# Editing a helical minibinder against a Prevotella DNA alkylation repair enzyme

The target is a DNA alkylation repair enzyme from Prevotella, and the sequence used may be just one domain of it. The site is a mostly helical surface where arginines and lysines lie alongside nonpolar side chains and proline-containing stretches.

Target sequence: MDLRSRLAKRIYREEVKQLASMAQSSFNDREFDEFFQLLYDEETRVSENVAWIMSCFNKDGRKRLINKKHLIIAEVMNTSSTTKARLLLTTLLRQPFSKEEITTPFLDFCLDNITNIAQPVAIKSLSIYVSYQQCRFFPELLQELEAILHTYDGIPLSPGMKCARTKVLQAIKKSKKKSIQQ

Starting binder, 65 residues: NIIADMIDIVDRMVAATMKAISALEDDDDDDDDDDEADEIKDELYEIYVILLAIYDRLEAIYNSQ

The two are predicted to dock like this:
Amino acid sequence: MDLRSRLAKRIYREEVKQLASMAQSSFNDREFDEFFQLLYDEETRVSENVAWIMSCFNKDGRKRLINKKHLIIAEVMNTSSTTKARLLLTTLLRQPFSKEEITTPFLDFCLDNITNIAQPVAIKSLSIYVSYQQCRFFPELLQELEAILHTYDGIPLSPGMKCARTKVLQAIKKSKKKSIQQ
Amino acid sequence: NIIADMIDIVDRMVAATMKAISALEDDDDDDDDDDEADEIKDELYEIYVILLAIYDRLEAIYNSQ
Repeated sequence: MDLRSRLAKRIYREEVKQLASMAQSSFNDREFDEFFQLLYDEETRVSENVAWIMSCFNKDGRKRLINKKHLIIAEVMNTSSTTKARLLLTTLLRQPFSKEEITTPFLDFCLDNITNIAQPVAIKSLSIYVSYQQCRFFPELLQELEAILHTYDGIPLSPGMKCARTKVLQAIKKSKKKSIQQ
Repeated sequence: NIIADMIDIVDRMVAATMKAISALEDDDDDDDDDDEADEIKDELYEIYVILLAIYDRLEAIYNSQ
């Protein structure tokens, strides 16, 4: 059975691990690019399964995505599938941003998600983490993120949102201490 | 309702999983010499992704009522 035909069906955790191992270690560059192109497949189950496999890559697989990060960013902003969006945001979370990779459209996308009541909890939480990875290079952006997170002061949050907010506020505080001690 | 209770439980598991991932990152105050920690983080992220999928499914069921 070819890869696309398999991905059009339900897959399970052990198959995701096997397919991730193949894509990160066994595929040549052409095969990997063909796999990546299935992220754009019109069949939703195919494209969501590609995103799931990529979200499970180890360090070697994540290295193969370095040149494709801008494509993943564009797709997370374009997709109408919340399943695909959270899987791609998870993939990006595991690929730390360099200063040169930060763009205003994607940063604004992540920051806007945090306070958008229409967004699922998972998208909001992941957006907190991915926003920090972008803002950490610029004190002014860290201040903006901090202010956004403080709009939730005194507001009950789901466990996932609370965890993300607490973690990132702590990271911002630690970053301020390092600046002062320099 | 029981679906709402299950959503809360799964989201608590999501939060706990990310706390575990963060603890491994915070204790790694040196370079990247701990491949065992990296493997554990990889497995925790696999669990994290599954829990988020379960969360989304429960939400869809809850909203269909």

The binder's first helix lies against the target from Ser158 to Lys167. Its second helix crosses the target's Thr90 and Leu126 and presents acidic groups to basic residues such as Arg13, Arg86 and Arg94.

All structures and binding effects here are computed predictions, and experiments could show something different. Each mutant is made from the current lead, which at first is the starting binder.

## A15W, E46D, Y48T and I50E

These edits together are predicted to diminish binding sharply. In the current lead, Ala15 on helix 1 sits against the target's Pro159 and Cys163. On helix 2, Glu46 pairs with target Arg13 and Lys17, Tyr48 rests on target Thr90 and Leu126, and Ile50 touches target Arg13.

The mutant cannot be placed reliably on the target, so its contacts are unknown. Tryptophan may be too bulky at 15, or threonine too small at 48, but no single edit can be blamed.

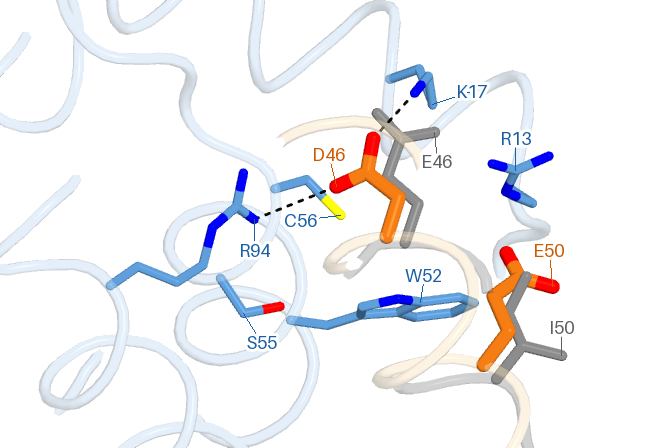
E46D and I50E near target Arg13, Lys17 and Cys56, with old side chains in gray, new ones in orange and target residues in blue. These views use one predicted model apiece and draw its polar contacts as dashes; the text goes by what most predictions agree on, which may be fewer bonds.

## D11H, R12I, D42Q and I50E

This mutant scores far below the current lead. Binder His11 keeps the hydrogen bond to the target's Gly160 backbone but loses the one to Ser158, while Ile12 touches target Pro159 as arginine did. Binder Gln42 gives up salt bridges to target Arg62 and Arg94, and instead hydrogen-bonds to Arg94 and the Cys56 backbone.

Binder Glu50 gains a salt bridge to target Arg13, which does not rescue the set. Removing a negative charge from between arginines is one plausible cost.

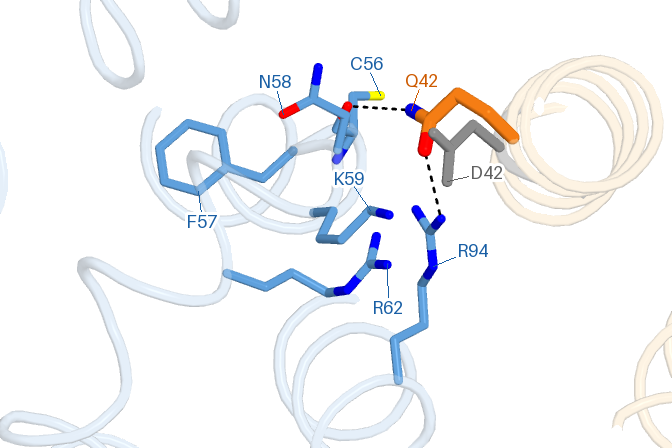
D42Q with target Cys56, Asn58, Arg62 and Arg94.

## S22E

S22E is predicted to leave binding about the same. Serine and glutamate at this helix 1 position both lie against the target's Lys167, and no salt bridge appears despite the opposite charges. The edit is not kept.

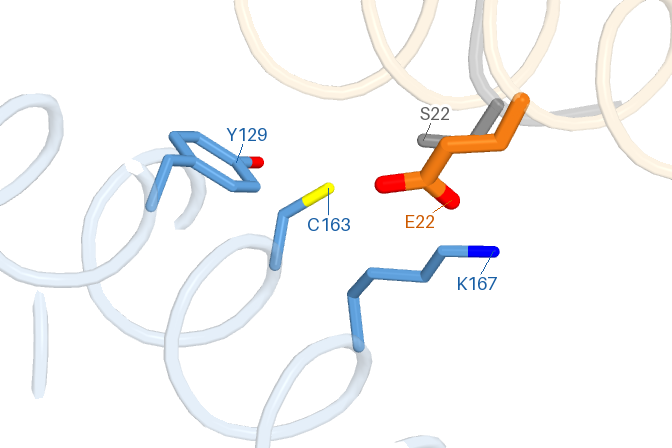
S22E with target Tyr129, Cys163 and Lys167.

## D11Y, Y45E, E46Y and Y48H

This combination is predicted to be very harmful. Binder Tyr11 still touches target Pro159 but lacks aspartate's hydrogen bonds, Glu45 loses contact with target Arg94, and Tyr46 retains only target Cys56. Binder His48 leaves the target's Thr90 and Leu126 to hydrogen-bond with its Tyr129.

The whole binder shifts, and its Glu25 picks up a salt bridge to target Lys167. Lost aromatic packing at 45 and 48 may contribute to the drop, though the shift makes causes hard to separate.

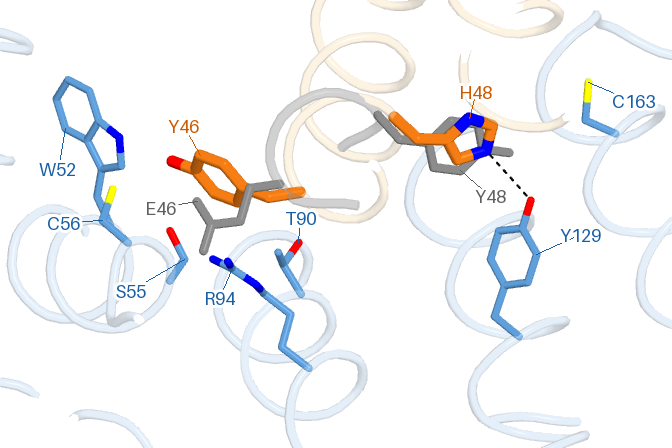
E46Y and Y48H near target Cys56, Thr90 and Tyr129, with the old binder overlaid on the new pose.

## A15L, E25D, Y45F and L52V

The mutant scores below the current lead. Binder Leu15 keeps target Pro159 but loses Cys163, and Asp25 turns a marginal contact with target Lys167 into a salt bridge. Binder Phe45 moves from the target's Arg94 to its Thr90, Leu93, Leu126 and Tyr129. Binder Val52 leaves target Arg86 and sits against Val121, Ala122 and Gly160.

The binder shifts here too, and its unedited Asp11 loses the hydrogen bonds to target Ser158 and Gly160. New local packing can come at a price elsewhere.

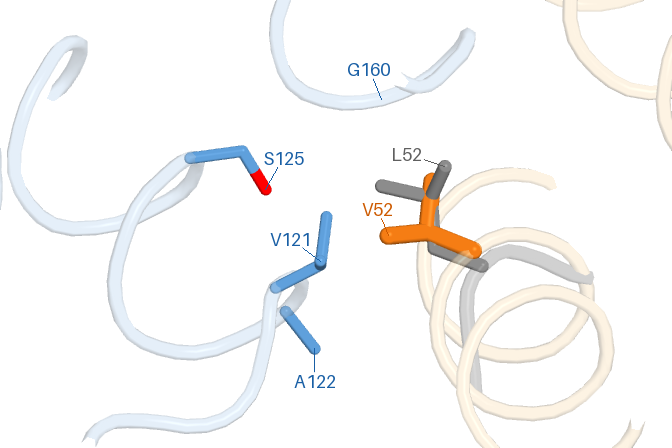
L52V near target Val121, Ala122 and Gly160, with the old binder overlaid on the new pose.

## L52T

L52T is predicted to boost binding. Leucine at this helix 2 position rests against the target's Arg86 and Ala122. Threonine keeps those contacts and adds a hydrogen bond to Arg86, although binder Asp56 stops packing against that arginine.

A small hydroxyl-bearing side chain probably suits this charged neighbor better than a pure hydrocarbon does. The mutant becomes the current lead.

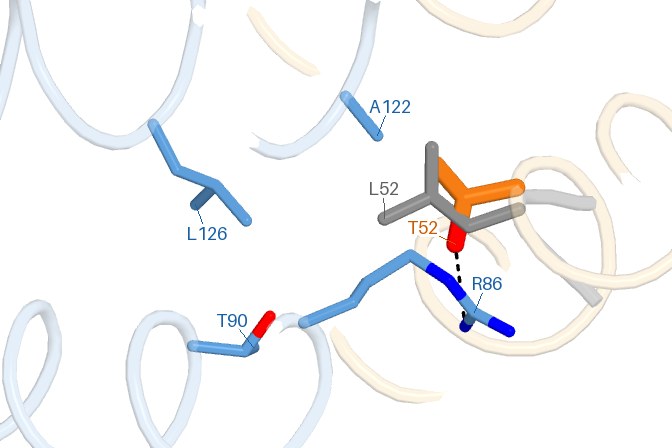
L52T with target Arg86, Thr90, Ala122 and Leu126.

## D11S, Y45W, D56M and N63R

Together these edits are predicted to be helpful. Binder Ser11 loses the hydrogen bond to target Ser158 but holds on to Pro159 and the Gly160 backbone. Binder Trp45 extends beyond target Arg94 to cover Thr90 and Leu93. Binder Met56 exchanges a salt bridge with target Arg86 for packing against Thr82, Thr83, Arg86 and Pro120. Binder Arg63, at a previously unengaged position, only grazes the target loop from Ile117 to Gln119.

Elsewhere, the binder's Ser22 and Val49 backbone gain hydrogen bonds to target Lys167 and Arg86 respectively, while its Asp26 loses a salt bridge to Lys167. Broader packing at 45 and 56 is a reasonable explanation, but the gain belongs to the set. All four edits join L52T in the current lead.

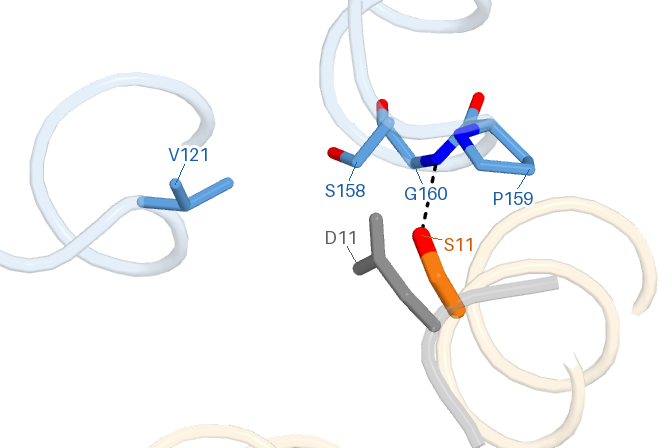
D11S with target Ser158, Pro159 and Gly160.

## T52E, Y55L, M56V and R63W

This set is predicted to diminish binding. Binder Glu52 touches target Ala122 but loses the hydrogen bond to Arg86, and Leu55 gives up tyrosine's contact with target Val121. Binder Val56 only brushes target Arg86, and Trp63 finds no steady partner.

The binder's Ser11, Ser22 and Val49 also lose hydrogen bonds. Valine probably lacks the reach of methionine, which may add to these polar losses. The current lead stays.

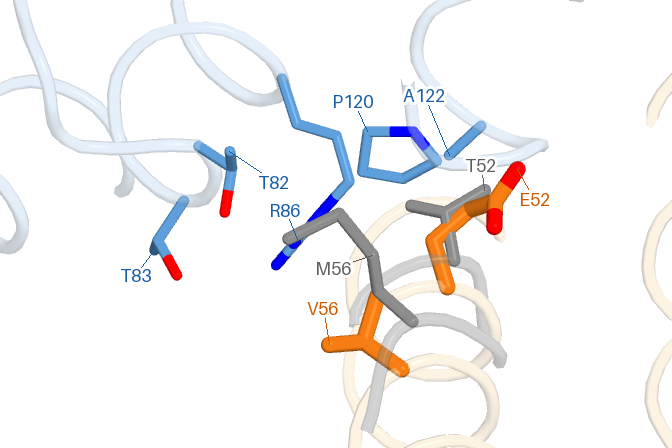
M56V and T52E with target Thr82, Thr83, Arg86, Pro120 and Ala122.

## A53G

A53G scores about level with the current lead. Both alanine and glycine at this helix 2 position make only glancing contact with target Arg86, so the methyl group seems to add little to the interface. Alanine stays.

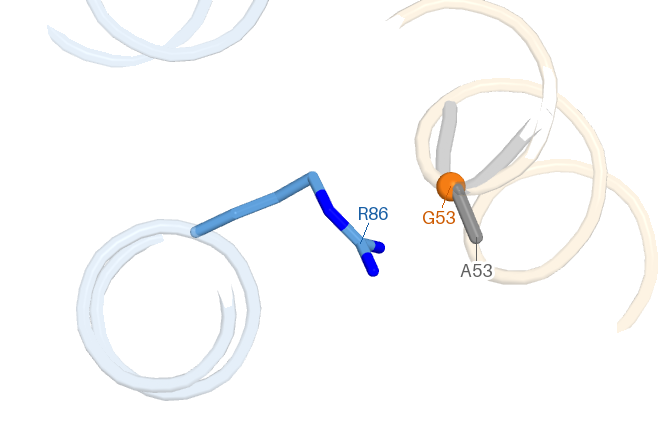
A53G beside target Arg86.

## D38E

This edit is predicted to be harmless, with no real gain. Binder Asp38 forms a salt bridge with target Lys59, whereas the longer glutamate merely skims target Arg62. That bridge at the edge of the site appears dispensable, but the edit is not carried forward.

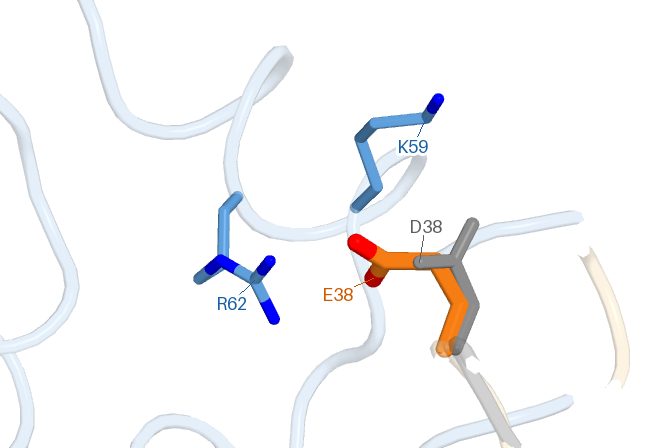
D38E with target Lys59 and Arg62.

## S11D, T52L, Y55A and M56D

This mutant scores below the current lead. Three edits restore starting residues. Binder Asp11 regains its hydrogen bond to target Ser158, Leu52 packs against target Arg86, Ala122 and Leu126 without a hydrogen bond, and Asp56 trades methionine's broad contact for the salt bridge to target Arg86. The remaining edit leaves Ala55 out of reach of target Val121.

The binder's Val49 backbone also loses its bond to target Arg86, and its Glu59 loses packing with target Pro120 and a bond to the Val121 backbone. The result fits a preference for threonine at 52 and methionine at 56 without isolating either.

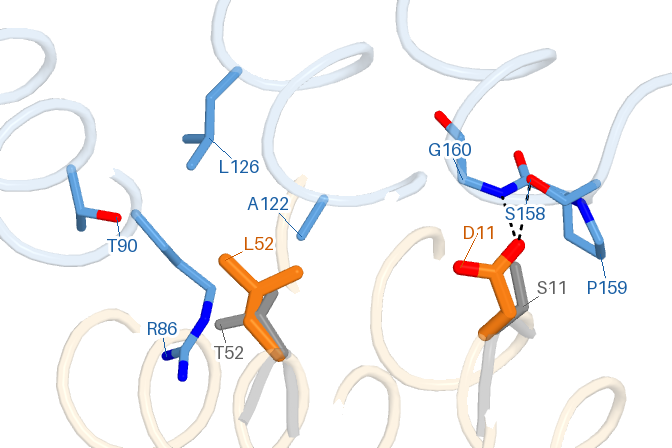
S11D and T52L with target Arg86, Ala122, Leu126, Ser158 and Gly160.

## V14I

Predicted binding hardly changes with V14I. Valine on helix 1 has no steady target contact, and the slightly larger isoleucine only just reaches target Gly160. Valine is retained.

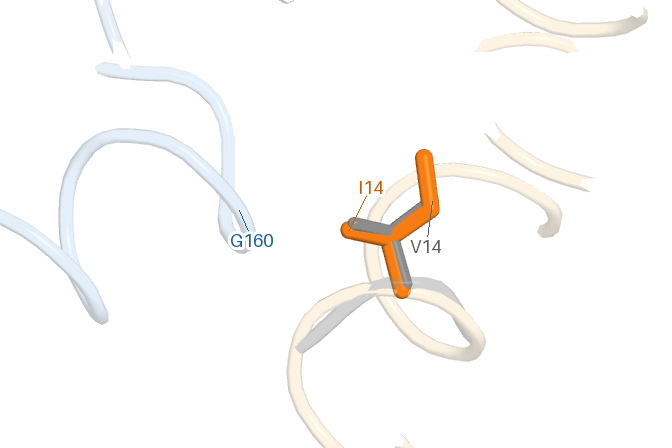
V14I beside target Gly160.

## D8W

D8W is predicted to be neither helpful nor harmful. Tryptophan lies against target Pro159, which aspartate only grazes. Aromatic rings often pack well on proline, but this added helix 1 contact brings no evident benefit, and the edit is dropped.

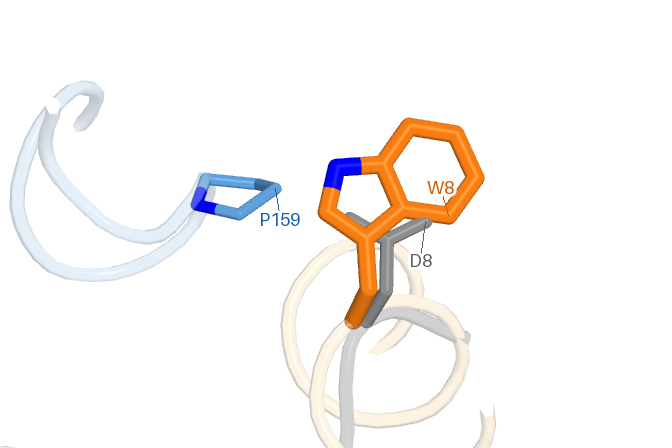
D8W beside target Pro159.

## M18Q, I50V, A53L and M56F

These edits are predicted to diminish binding severely. In the current lead, Met18 rests on target Tyr129, Ile50 touches target Arg13, Ala53 lies near target Arg86, and Met56 reaches across the target's Thr82, Thr83, Arg86 and Pro120.

No dependable bound arrangement emerges for the mutant, so contacts cannot explain the result. Crowding around target Arg86 by leucine and phenylalanine is one possibility, and weaker nonpolar packing at binder positions 18 and 50 is another.

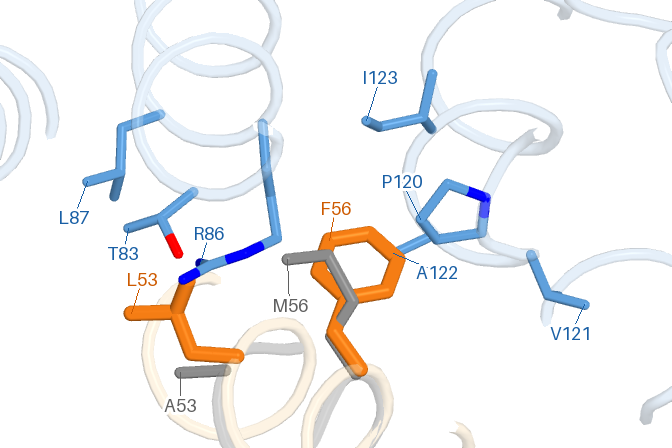
M56F and A53L near target Thr83, Arg86 and Pro120, with the mutant overlaid on the current lead's pose.

## D35N, E43H, E46K and Y55T

This mutant scores about the same as the current lead. Binder positions 35 and 43 have no steady target contact before or after. Binder Lys46 still touches target Cys56 but loses the salt bridges to Arg13 and Lys17, and Thr55 leaves target Val121 for a faint contact with Ala122.

The binder's Thr52 and Met56 both gain contact with target Ala122, which may compensate. Even with a charge reversal, the set is tolerated, so neither Glu46 nor Tyr55 looks essential to the binder in this context. None of the edits is kept.

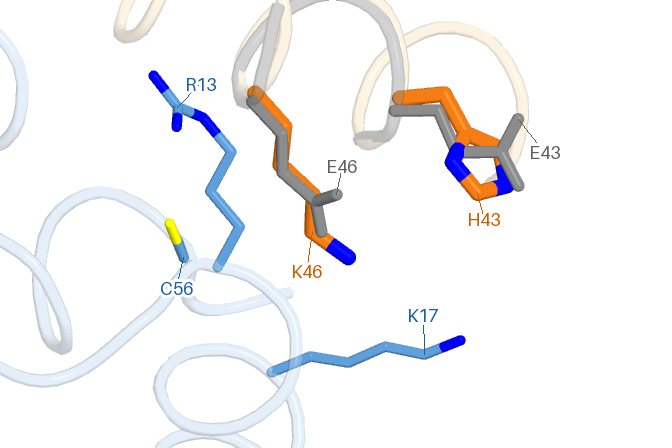
E46K and E43H with target Arg13, Lys17 and Cys56.

## V49Y

V49Y is predicted to be very harmful. The binder's backbone at 49 still hydrogen-bonds to target Arg86, the ring gains no steady contact, and binder Glu46 loses its packing against target Cys56.

Those small changes do not explain so large a drop. Tyrosine may simply be too bulky for this spot in the middle of helix 2, and valine stays.

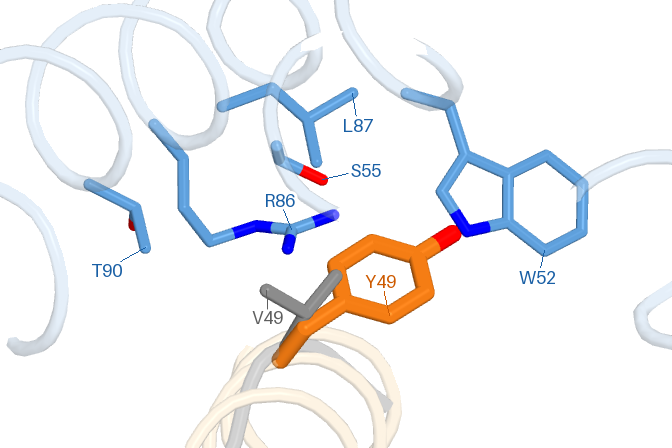
V49Y among the target's Trp52, Ser55, Arg86, Leu87 and Thr90.

## The final design and what this target wants

The best design overall carries L52T together with D11S, Y45W, D56M and N63R. It scores far above the starting binder, and its interface is predicted with confidence.

Final sequence: NIIADMIDIVSRMVAATMKAISALEDDDDDDDDDDEADEIKDELWEIYVILTAIYMRLEAIYRSQ

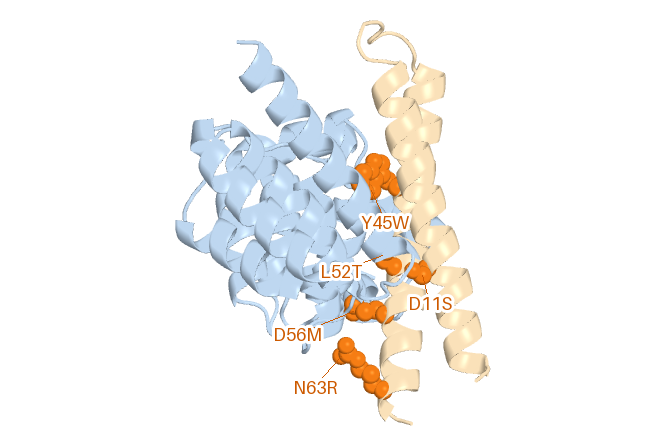
The whole final complex, with the target in pale blue, the binder in pale orange and side chains that differ from the start as orange spheres.

The predictions favor a second helix fitted closely along the target's Arg86, Thr90 and Arg94. Single edits give the clearest guidance: a hydrogen-bonding threonine over leucine at binder position 52, and a compact valine over tyrosine at 49. Grouped edits suggest a large aromatic at 45, a long, flexible nonpolar side chain at 56, tyrosine at 48 and an acid at 42 facing target Arg62 and Arg94.

On helix 1, the favored design has a small polar residue at 11 bonding to the target's Gly160 backbone, alanine at 15 against target Pro159 and Cys163, and methionine at 18 on target Tyr129. These preferences also rest on grouped edits.

The salt bridges from binder positions 38 and 46 appear replaceable, and neither an added acid at 22 nor more bulk at 8 or 14 improves predicted binding. The predictions argue against a bulky ring at 49 and, less certainly, against enlarging 15, removing the aromatics at 45 and 48, or replacing isoleucine at 50 or methionine at 56.